# Substitutions in a nanobody against a PadR-like regulator

The target was a transcriptional regulator of the PadR-like family.

Target sequence: MAESRDTQLLKGVLPMLALAALARDETYGYELVTVLRDAGLDDLSTGTLYPVLTRLEREGLLTSRLVASTSGPARKYYRPSEVGRQALADHRAAWAELVAVTARVLDGAPPTPHPTDTTGTTDAPAPAADRGLLR

Starting nanobody, numbered sequentially along the chain: QVQLQESGGGLVQAGGSLRLSCAASGSKYTFSIMGWYRQAPGKQRELVAHSLETGGTDYADSVKGRFTISRDNAKNTVYLQMNSLKPEDTAVYYCNARRYGLGFIKYEYWGQGTQVTVSS

Backbone model:
Amino acid sequence: MAESRDTQLLKGVLPMLALAALARDETYGYELVTVLRDAGLDDLSTGTLYPVLTRLEREGLLTSRLVASTSGPARKYYRPSEVGRQALADHRAAWAELVAVTARVLDGAPPTPHPTDTTGTTDAPAPAADRGLLR
Amino acid sequence: QVQLQESGGGLVQAGGSLRLSCAASGSKYTFSIMGWYRQAPGKQRELVAHSLETGGTDYADSVKGRFTISRDNAKNTVYLQMNSLKPEDTAVYYCNARRYGLGFIKYEYWGQGTQVTVSS
Repeated sequence: MAESRDTQLLKGVLPMLALAALARDETYGYELVTVLRDAGLDDLSTGTLYPVLTRLEREGLLTSRLVASTSGPARKYYRPSEVGRQALADHRAAWAELVAVTARVLDGAPPTPHPTDTTGTTDAPAPAADRGLLR
Repeated sequence: QVQLQESGGGLVQAGGSLRLSCAASGSKYTFSIMGWYRQAPGKQRELVAHSLETGGTDYADSVKGRFTISRDNAKNTVYLQMNSLKPEDTAVYYCNARRYGLGFIKYEYWGQGTQVTVSS
């Protein structure tokens, strides 16, 4: 994952991955790098992850606290804010919708009736994904 | 076009109550986050309260126990019940509605604000 195109794709999903990991266990930045490397992001660096953490905190999706250490400098622990948890839930729902669209296009299968079609729900039909692209 | 319309502001004596309402129109999308912000003269805009679909409400420390946020999804409306008002609560109150998409693209809308003035 050291190629320029792969790096751009990683930057596109890294905020989601960071939020999801911190939702499981709050931790500090270096440990989070290690967690994400162990999950398969072998080339992830602190230089790539730390700006993401800073941005998410600035946007109110993460909160942090300083924790004293007897063996070194204080560590900055991150956790999702409640807004961050909601943003992650929103992103996961949009991701699931994208996966479903992708599978339909790749498989060429005609759309099956979505459960929302039979319940009369107006905000979940397939056109909603296309409307997002159109604005 | 999405539009947020606030109502319920005004002048009230310290210890009094007001109820703010904000109705969203022109959206085919649900907003996963709806809430209220305020800005007092010479100060930065600050969060007052928001309501999240994932369950729960969040309040600024300065309003906990006095203010209550609620929402009516059928009317696409959010409310702020403000009790035990203090002069420090004097500000313009803004409605805010948000949801996030892929890449954390933020879809966010603001009302024009409603003045709340609490006299001592």

All structures and outcomes here came from prediction, and none was measured in a laboratory.

## Y100L/G103D

The predicted effect of Y100L/G103D, both in CDR3, was strongly negative. In the starting design, binder Tyr100 lay against target Ala87 and hydrogen-bonded through its backbone to target Asp90, while binder Gly103 made a backbone hydrogen bond to target His91. The new design could not be placed reliably. Losing the ring or crowding the glycine's position might have been responsible.

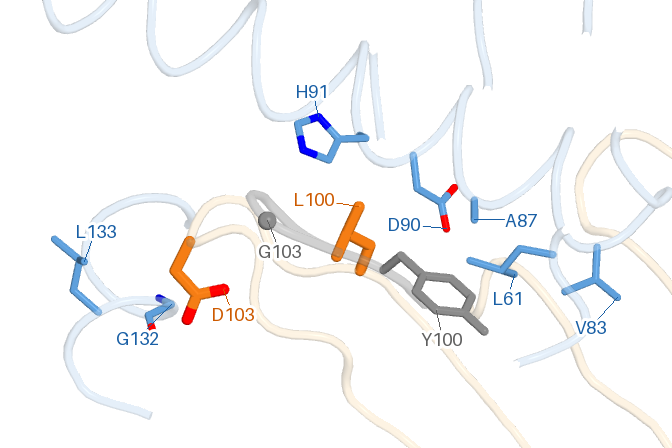
Y100L/G103D laid onto the earlier pose near target Ala87, Asp90 and His91, with old side chains gray, new ones orange and target residues blue. Throughout, dashed lines are the polar contacts of just the one model drawn; some don't hold up in repeat predictions, and the text doesn't count them.

## I33A

Computed binding went down sharply with I33A in CDR1. Binder Ile33 had rested on target Gln86, and with alanine no dependable pose emerged. A lone methyl group was probably too small to support that surface. The starting design remained the incumbent.

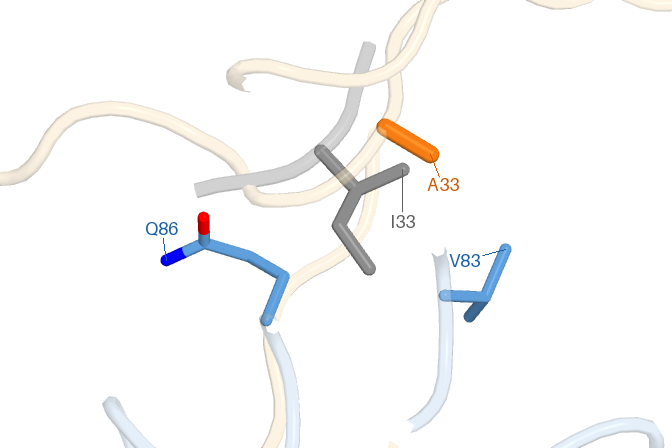
I33A with target Val83 and Gln86.

## L52Y

L52Y, in CDR2, was predicted to be beneficial. Leucine had touched target Glu82 and Gln86, and tyrosine added Val83. As the pose shifted, binder Ile33 also reached target Val83, and binder Tyr100 gained target Leu61 and Val83. The flat ring, with its polar tip, plausibly suited this partly greasy, partly polar stretch of helix. This design became the incumbent.

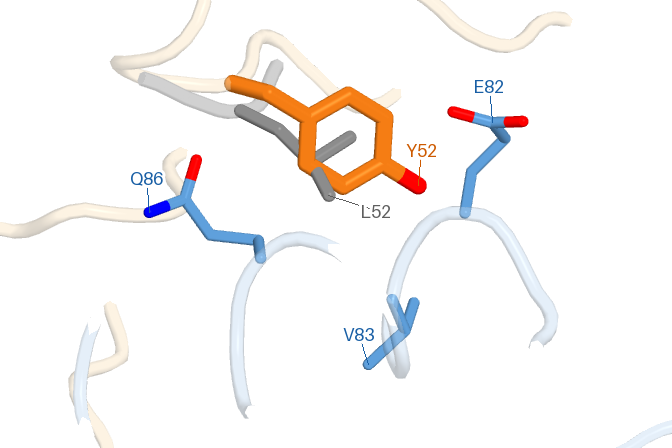
L52Y with target Glu82, Val83 and Gln86.

## S32G

S32G, in CDR1, was predicted to be neutral. Binder Ser32 had contacted target Gln86 and hydrogen-bonded to target Asp90, whereas glycine only grazed them. Binder Tyr100 also lost its packing against Asp90. The serine's hydrogen bond thus appeared dispensable, but the substitution was not kept.

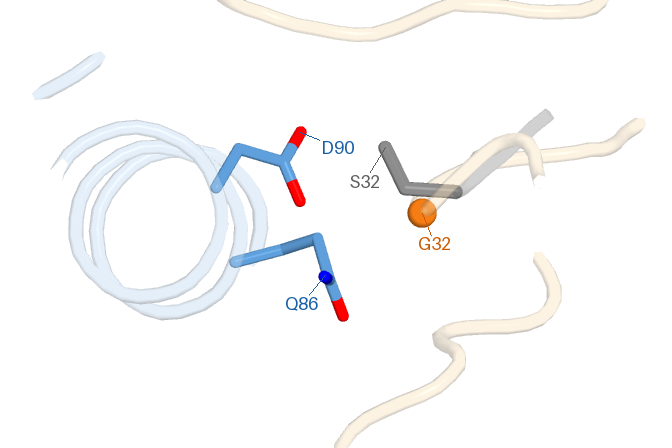
S32G with target Gln86 and Asp90.

## Y52W/R99Y/Y100E

With Y52W/R99Y/Y100E, the design was far less likely to bind, by the model, and no convincing pose was found. Binder Arg99 had hardly met the target, but binder Tyr100 had spanned target Leu61, Val83, Ala87 and Asp90. Glutamate would put a negative charge on a largely nonpolar patch beside an aspartate, a plausible liability, although the other substitutions may have contributed.

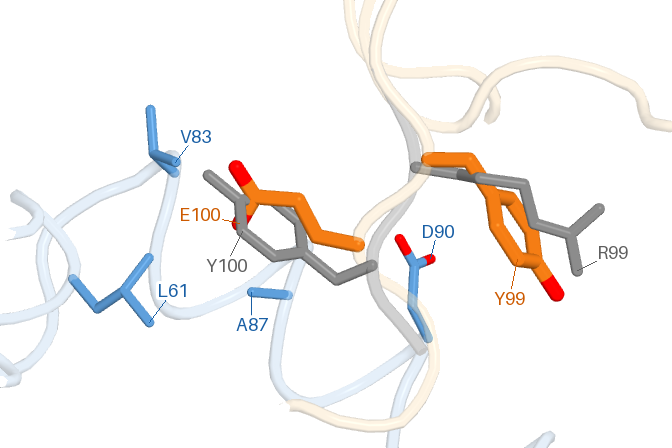
R99Y and Y100E laid onto the earlier pose near target Leu61, Val83, Ala87 and Asp90.

## Y100H

Y100H was computed to be unfavorable. Histidine kept the contact with target Ala87 and the backbone hydrogen bond to target Asp90, but no longer packed against Leu61, Val83 or Asp90. Binder Phe104 also lost target Leu56. The smaller, more polar ring apparently could not cover the patch as tyrosine had.

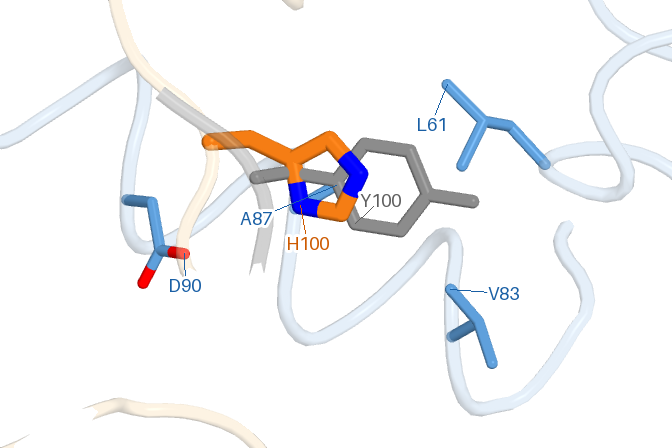
Y100H with target Leu61, Val83, Ala87 and Asp90.

## T30I/E53S/T54L

Computed binding went up with T30I/E53S/T54L. In CDR2, binder Glu53 had sat near the like charge of target Asp90; serine removed that charge and hydrogen-bonded to target Gln86. Binder Leu54 kept threonine's backbone bond to Gln86 and traded the other hydrogen bond for packing on Gln86 and target Ala89. Binder position 30 had no stable contact before or after.

In the shifted pose, binder Tyr52 left target Val83, while the backbones of binder Gly101 and Gly103 bonded to target His91 and Gly12, respectively. Charge relief and added packing were both plausible causes, and all three substitutions entered the incumbent.

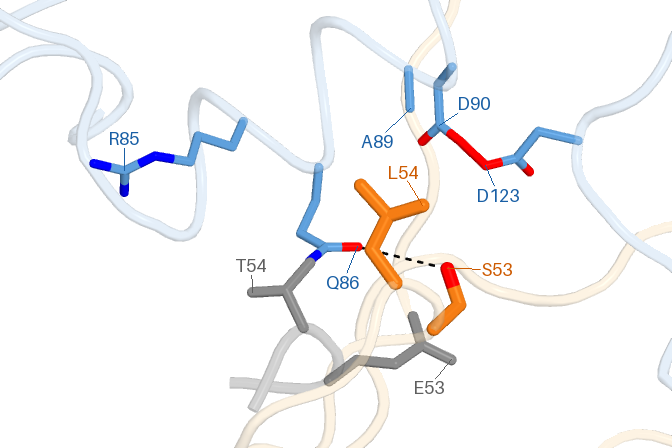
E53S and T54L with target Gln86, Ala89 and Asp90.

## Y29D/S32H/Y52D

Y29D/S32H/Y52D was predicted to be highly deleterious. Binder Asp52 touched target Val83 but gave up tyrosine's contacts with target Glu82 and Gln86. Binder His32 still bonded to target Asp90 and now pressed on Gln86 and Ala87, while binder Ile33 and Tyr100 lost contact with those two residues, respectively. Binder position 29 lost a marginal contact with target Glu97. Crowding at 32 or an acid near Glu82 could have explained the decline.

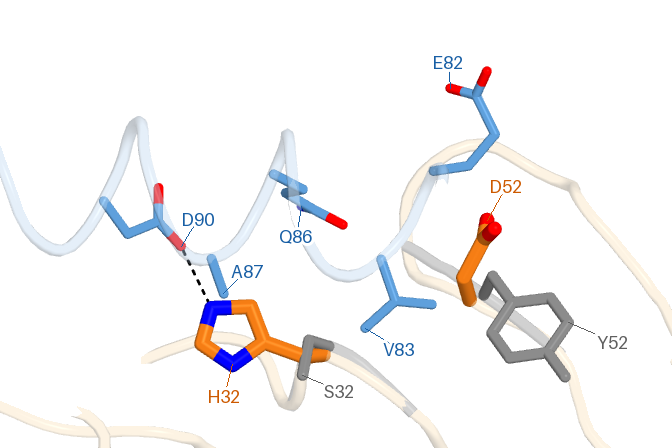
S32H and Y52D, with the old binder laid onto the new pose, near target Glu82, Val83, Gln86, Ala87 and Asp90.

## Y29Q/L54K

The predicted effect of Y29Q/L54K was negative. Binder Gln29 made no lasting contact. Binder Lys54 only brushed target Gln86 and Ala89, where leucine had packed, and the hydrogen bonds from binder Ser53 and Leu54 to Gln86 disappeared. A flexible, charged side chain may have fitted this site poorly, though it was not tested alone.

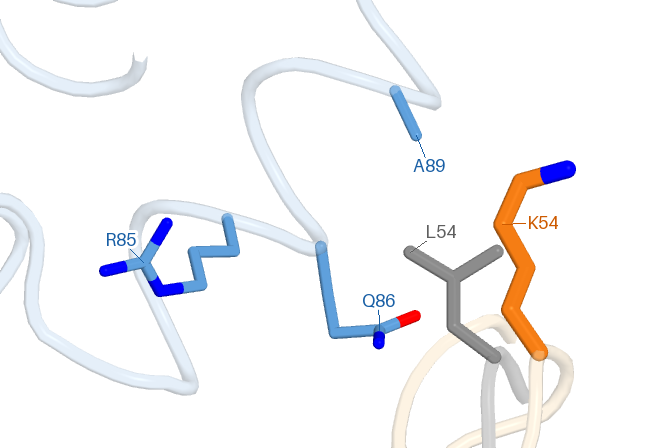
L54K with target Arg85, Gln86 and Ala89.

## R98I/F104E

R98I/F104E made the design less likely to bind, by the model. Binder position 98 had little contact in either form. Binder Phe104, however, had nestled among target Pro15, Val52, Arg55 and Leu56, and glutamate retained only Arg55, forming a salt bridge with it. The ion pair seemingly did not repay the lost hydrophobic packing.

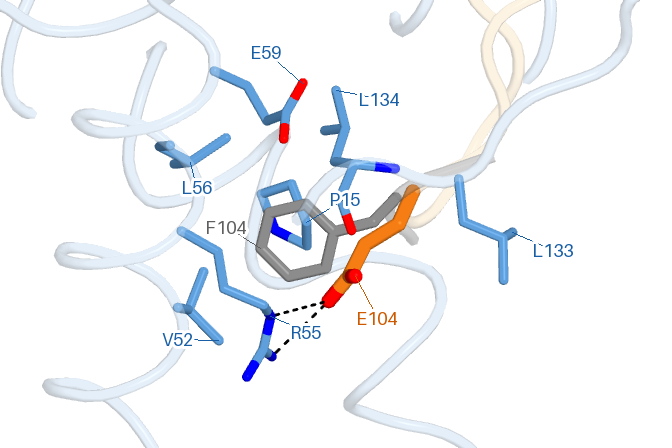
F104E with target Pro15, Val52, Arg55 and Leu56.

## Y52I

Y52I was computed to be very unfavorable. Isoleucine touched target Glu82 and Gln86, as tyrosine had, and Val83 too, so its own contacts did not explain the result. The pose moved, however, breaking the hydrogen bonds from binder Ser53 to target Gln86 and from binder Gly101 to target His91. Tyrosine's shape may have mattered for seating the whole binder.

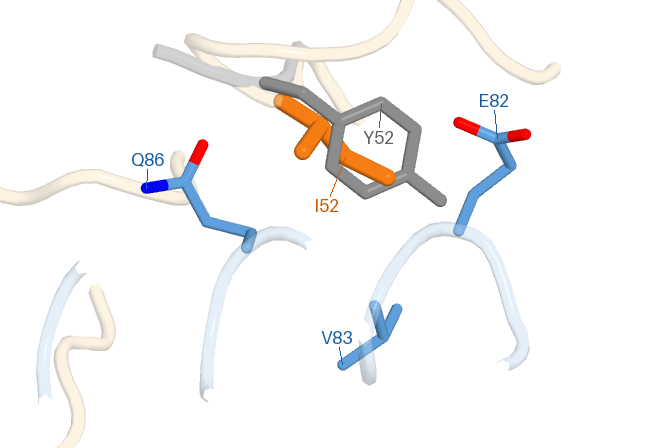
Y52I with target Glu82, Val83 and Gln86.

## R99K

Computed binding stayed about level with R99K in CDR3. Binder Arg99 had only skimmed target Asp90, whereas lysine formed a salt bridge with it. Such pairs often gain little because both charges must shed water, which may have applied here. The incumbent kept its arginine.

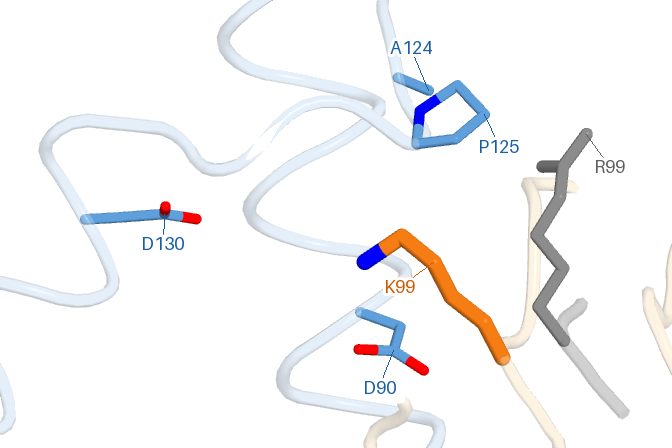
R99K with target Asp90 and Asp130.

## S32T

S32T had a strongly negative predicted effect. Threonine preserved serine's hydrogen bond to target Asp90 and added packing on target Gln86. Yet binder Ile33 lost Gln86, and the backbone bonds from binder Tyr100 to Asp90 and from binder Gly103 to target Gly12 broke. Given the tolerance of glycine and the displacements seen with histidine, position 32 seemed to have little spare room.

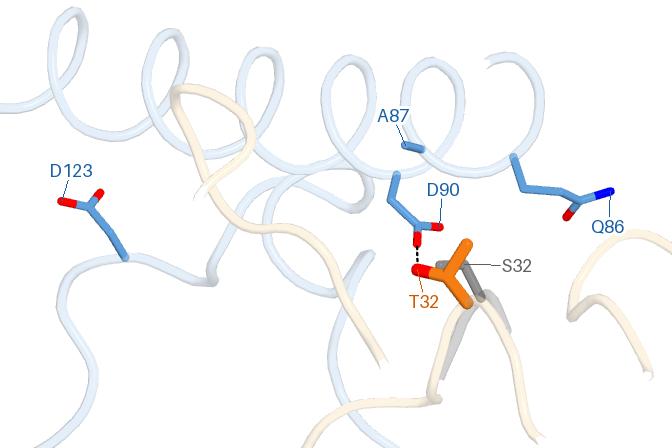
S32T with target Gln86, Ala87 and Asp90.

## S53E/Y100H/F104I

Computed binding fell steeply with S53E/Y100H/F104I. Binder Glu53 exchanged serine's hydrogen bond to target Gln86 for a position near the like charges of target Asp90 and Asp130. Binder His100 again failed to reach target Leu61 and Val83, and binder Ile104 touched only target Arg55. Y100H had already been unfavorable alone; repulsion and poorer filling at 104 may have added to the cost.

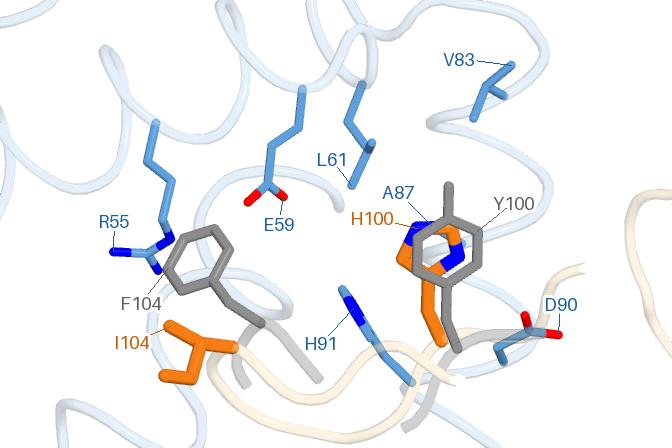
Y100H and F104I with target Arg55, Leu61, Val83, Ala87 and Asp90.

## Y29F/Y52W/L102I

The design carrying Y29F/Y52W/L102I was much less likely to bind, by the model. Binder Phe29 had no persistent contact, Trp52 covered target Glu82, Val83 and Gln86, and Ile102 met target His91, Ala94 and Trp95 just as leucine had. These local contacts offered no clear explanation. Elsewhere, the backbone bonds from binder Gly101 to His91 and from binder Gly103 to target Gly12 were lost, suggesting that altered side-chain shapes had reseated CDR3.

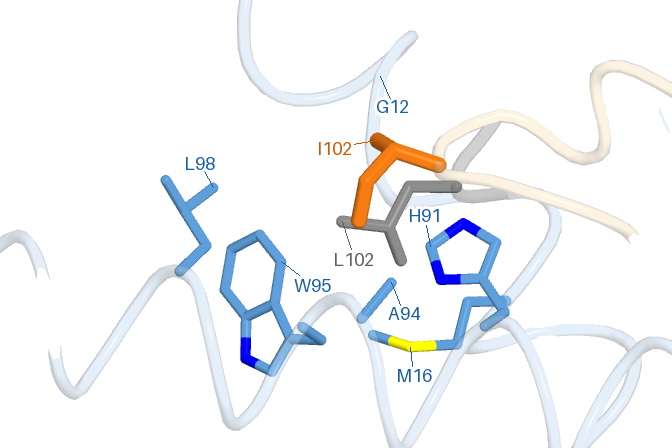
L102I with target His91, Ala94 and Trp95.

## L54Y/L102T

L54Y/L102T was predicted to be severely deleterious and yielded no trustworthy pose. Binder Leu54 had lain on target Gln86 and Ala89, and binder Leu102 on target His91, Ala94 and Trp95. Tyrosine may have been too bulky for the first site, or threonine too short and polar for the second.

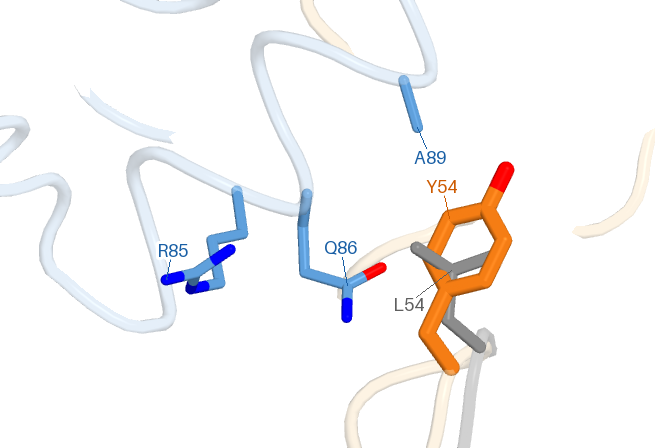
L54Y with target Arg85, Gln86 and Ala89.

## F31M/S32G

The predicted effect of F31M/S32G was positive. Binder position 31 made no steady contact with either side chain, and Gly32 gave up the hydrogen bond to target Asp90. The gains lay nearby in CDR1: binder Lys28 formed a salt bridge with target Glu97, and binder Tyr29 settled on target Ala93, although binder Ile33 left target Val83. The pair may have let the loop rearrange. S32G had been neutral in an earlier background and F31M was never tried alone, so neither could take sole credit. This design became the incumbent.

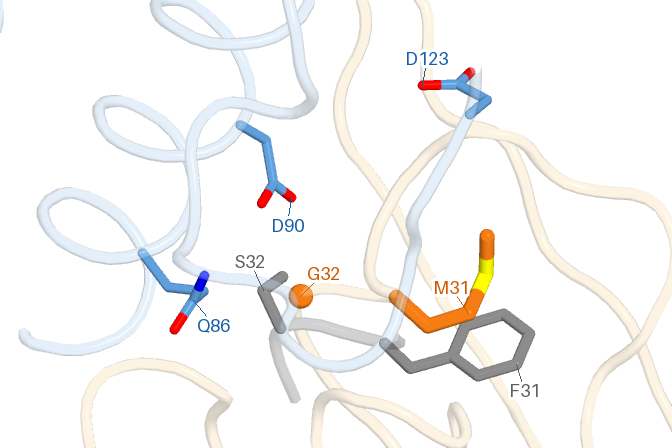
F31M/S32G with target Gln86 and Asp90.

## What the target wanted from a binder

The best design carried T30I/F31M/S32G/L52Y/E53S/T54L. Its modelled interface was confident, and its predicted binding was far better than the starting design's.

Final sequence: QVQLQESGGGLVQAGGSLRLSCAASGSKYIMGIMGWYRQAPGKQRELVAHSYSLGGTDYADSVKGRFTISRDNAKNTVYLQMNSLKPEDTAVYYCNARRYGLGFIKYEYWGQGTQVTVSS

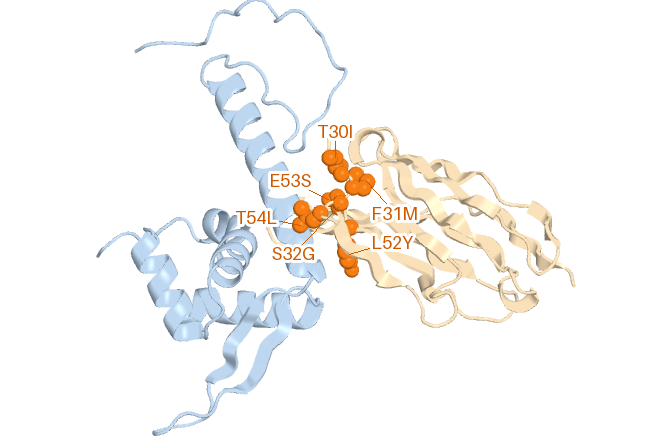
The final complex, with the target pale blue, the binder pale orange and side chains that differ from the start shown as orange spheres.

The predictions favored a binder lying along the target helix from Glu82 to Glu97, with Gln86 as a hub. Around Gln86, they favored a substantial nonpolar side chain at binder position 33, tyrosine at 52 and a small hydroxyl residue followed by leucine at 53 and 54. Binder position 32 was best left small, as serine or glycine. At the helix's far end, binder Lys28 and Tyr29 met target Glu97.

In CDR3, the predictions favored tyrosine at 100 over target Leu61, Val83 and Ala87, leucine at 102 against target His91, Ala94 and Trp95, and phenylalanine at 104 among target Pro15, Val52, Arg55 and Leu56. Binder Gly101 and Gly103 supplied backbone hydrogen bonds. The preferences at 53, 54 and 102–104 were less certain, since those positions changed only in combination.

The predictions argued against shrinking Ile33 or Tyr100, putting isoleucine at 52 or adding bulk at 32. More tentatively, they disfavored acidic side chains near target Glu82 and Asp90, and trading hydrophobic packing for a salt bridge.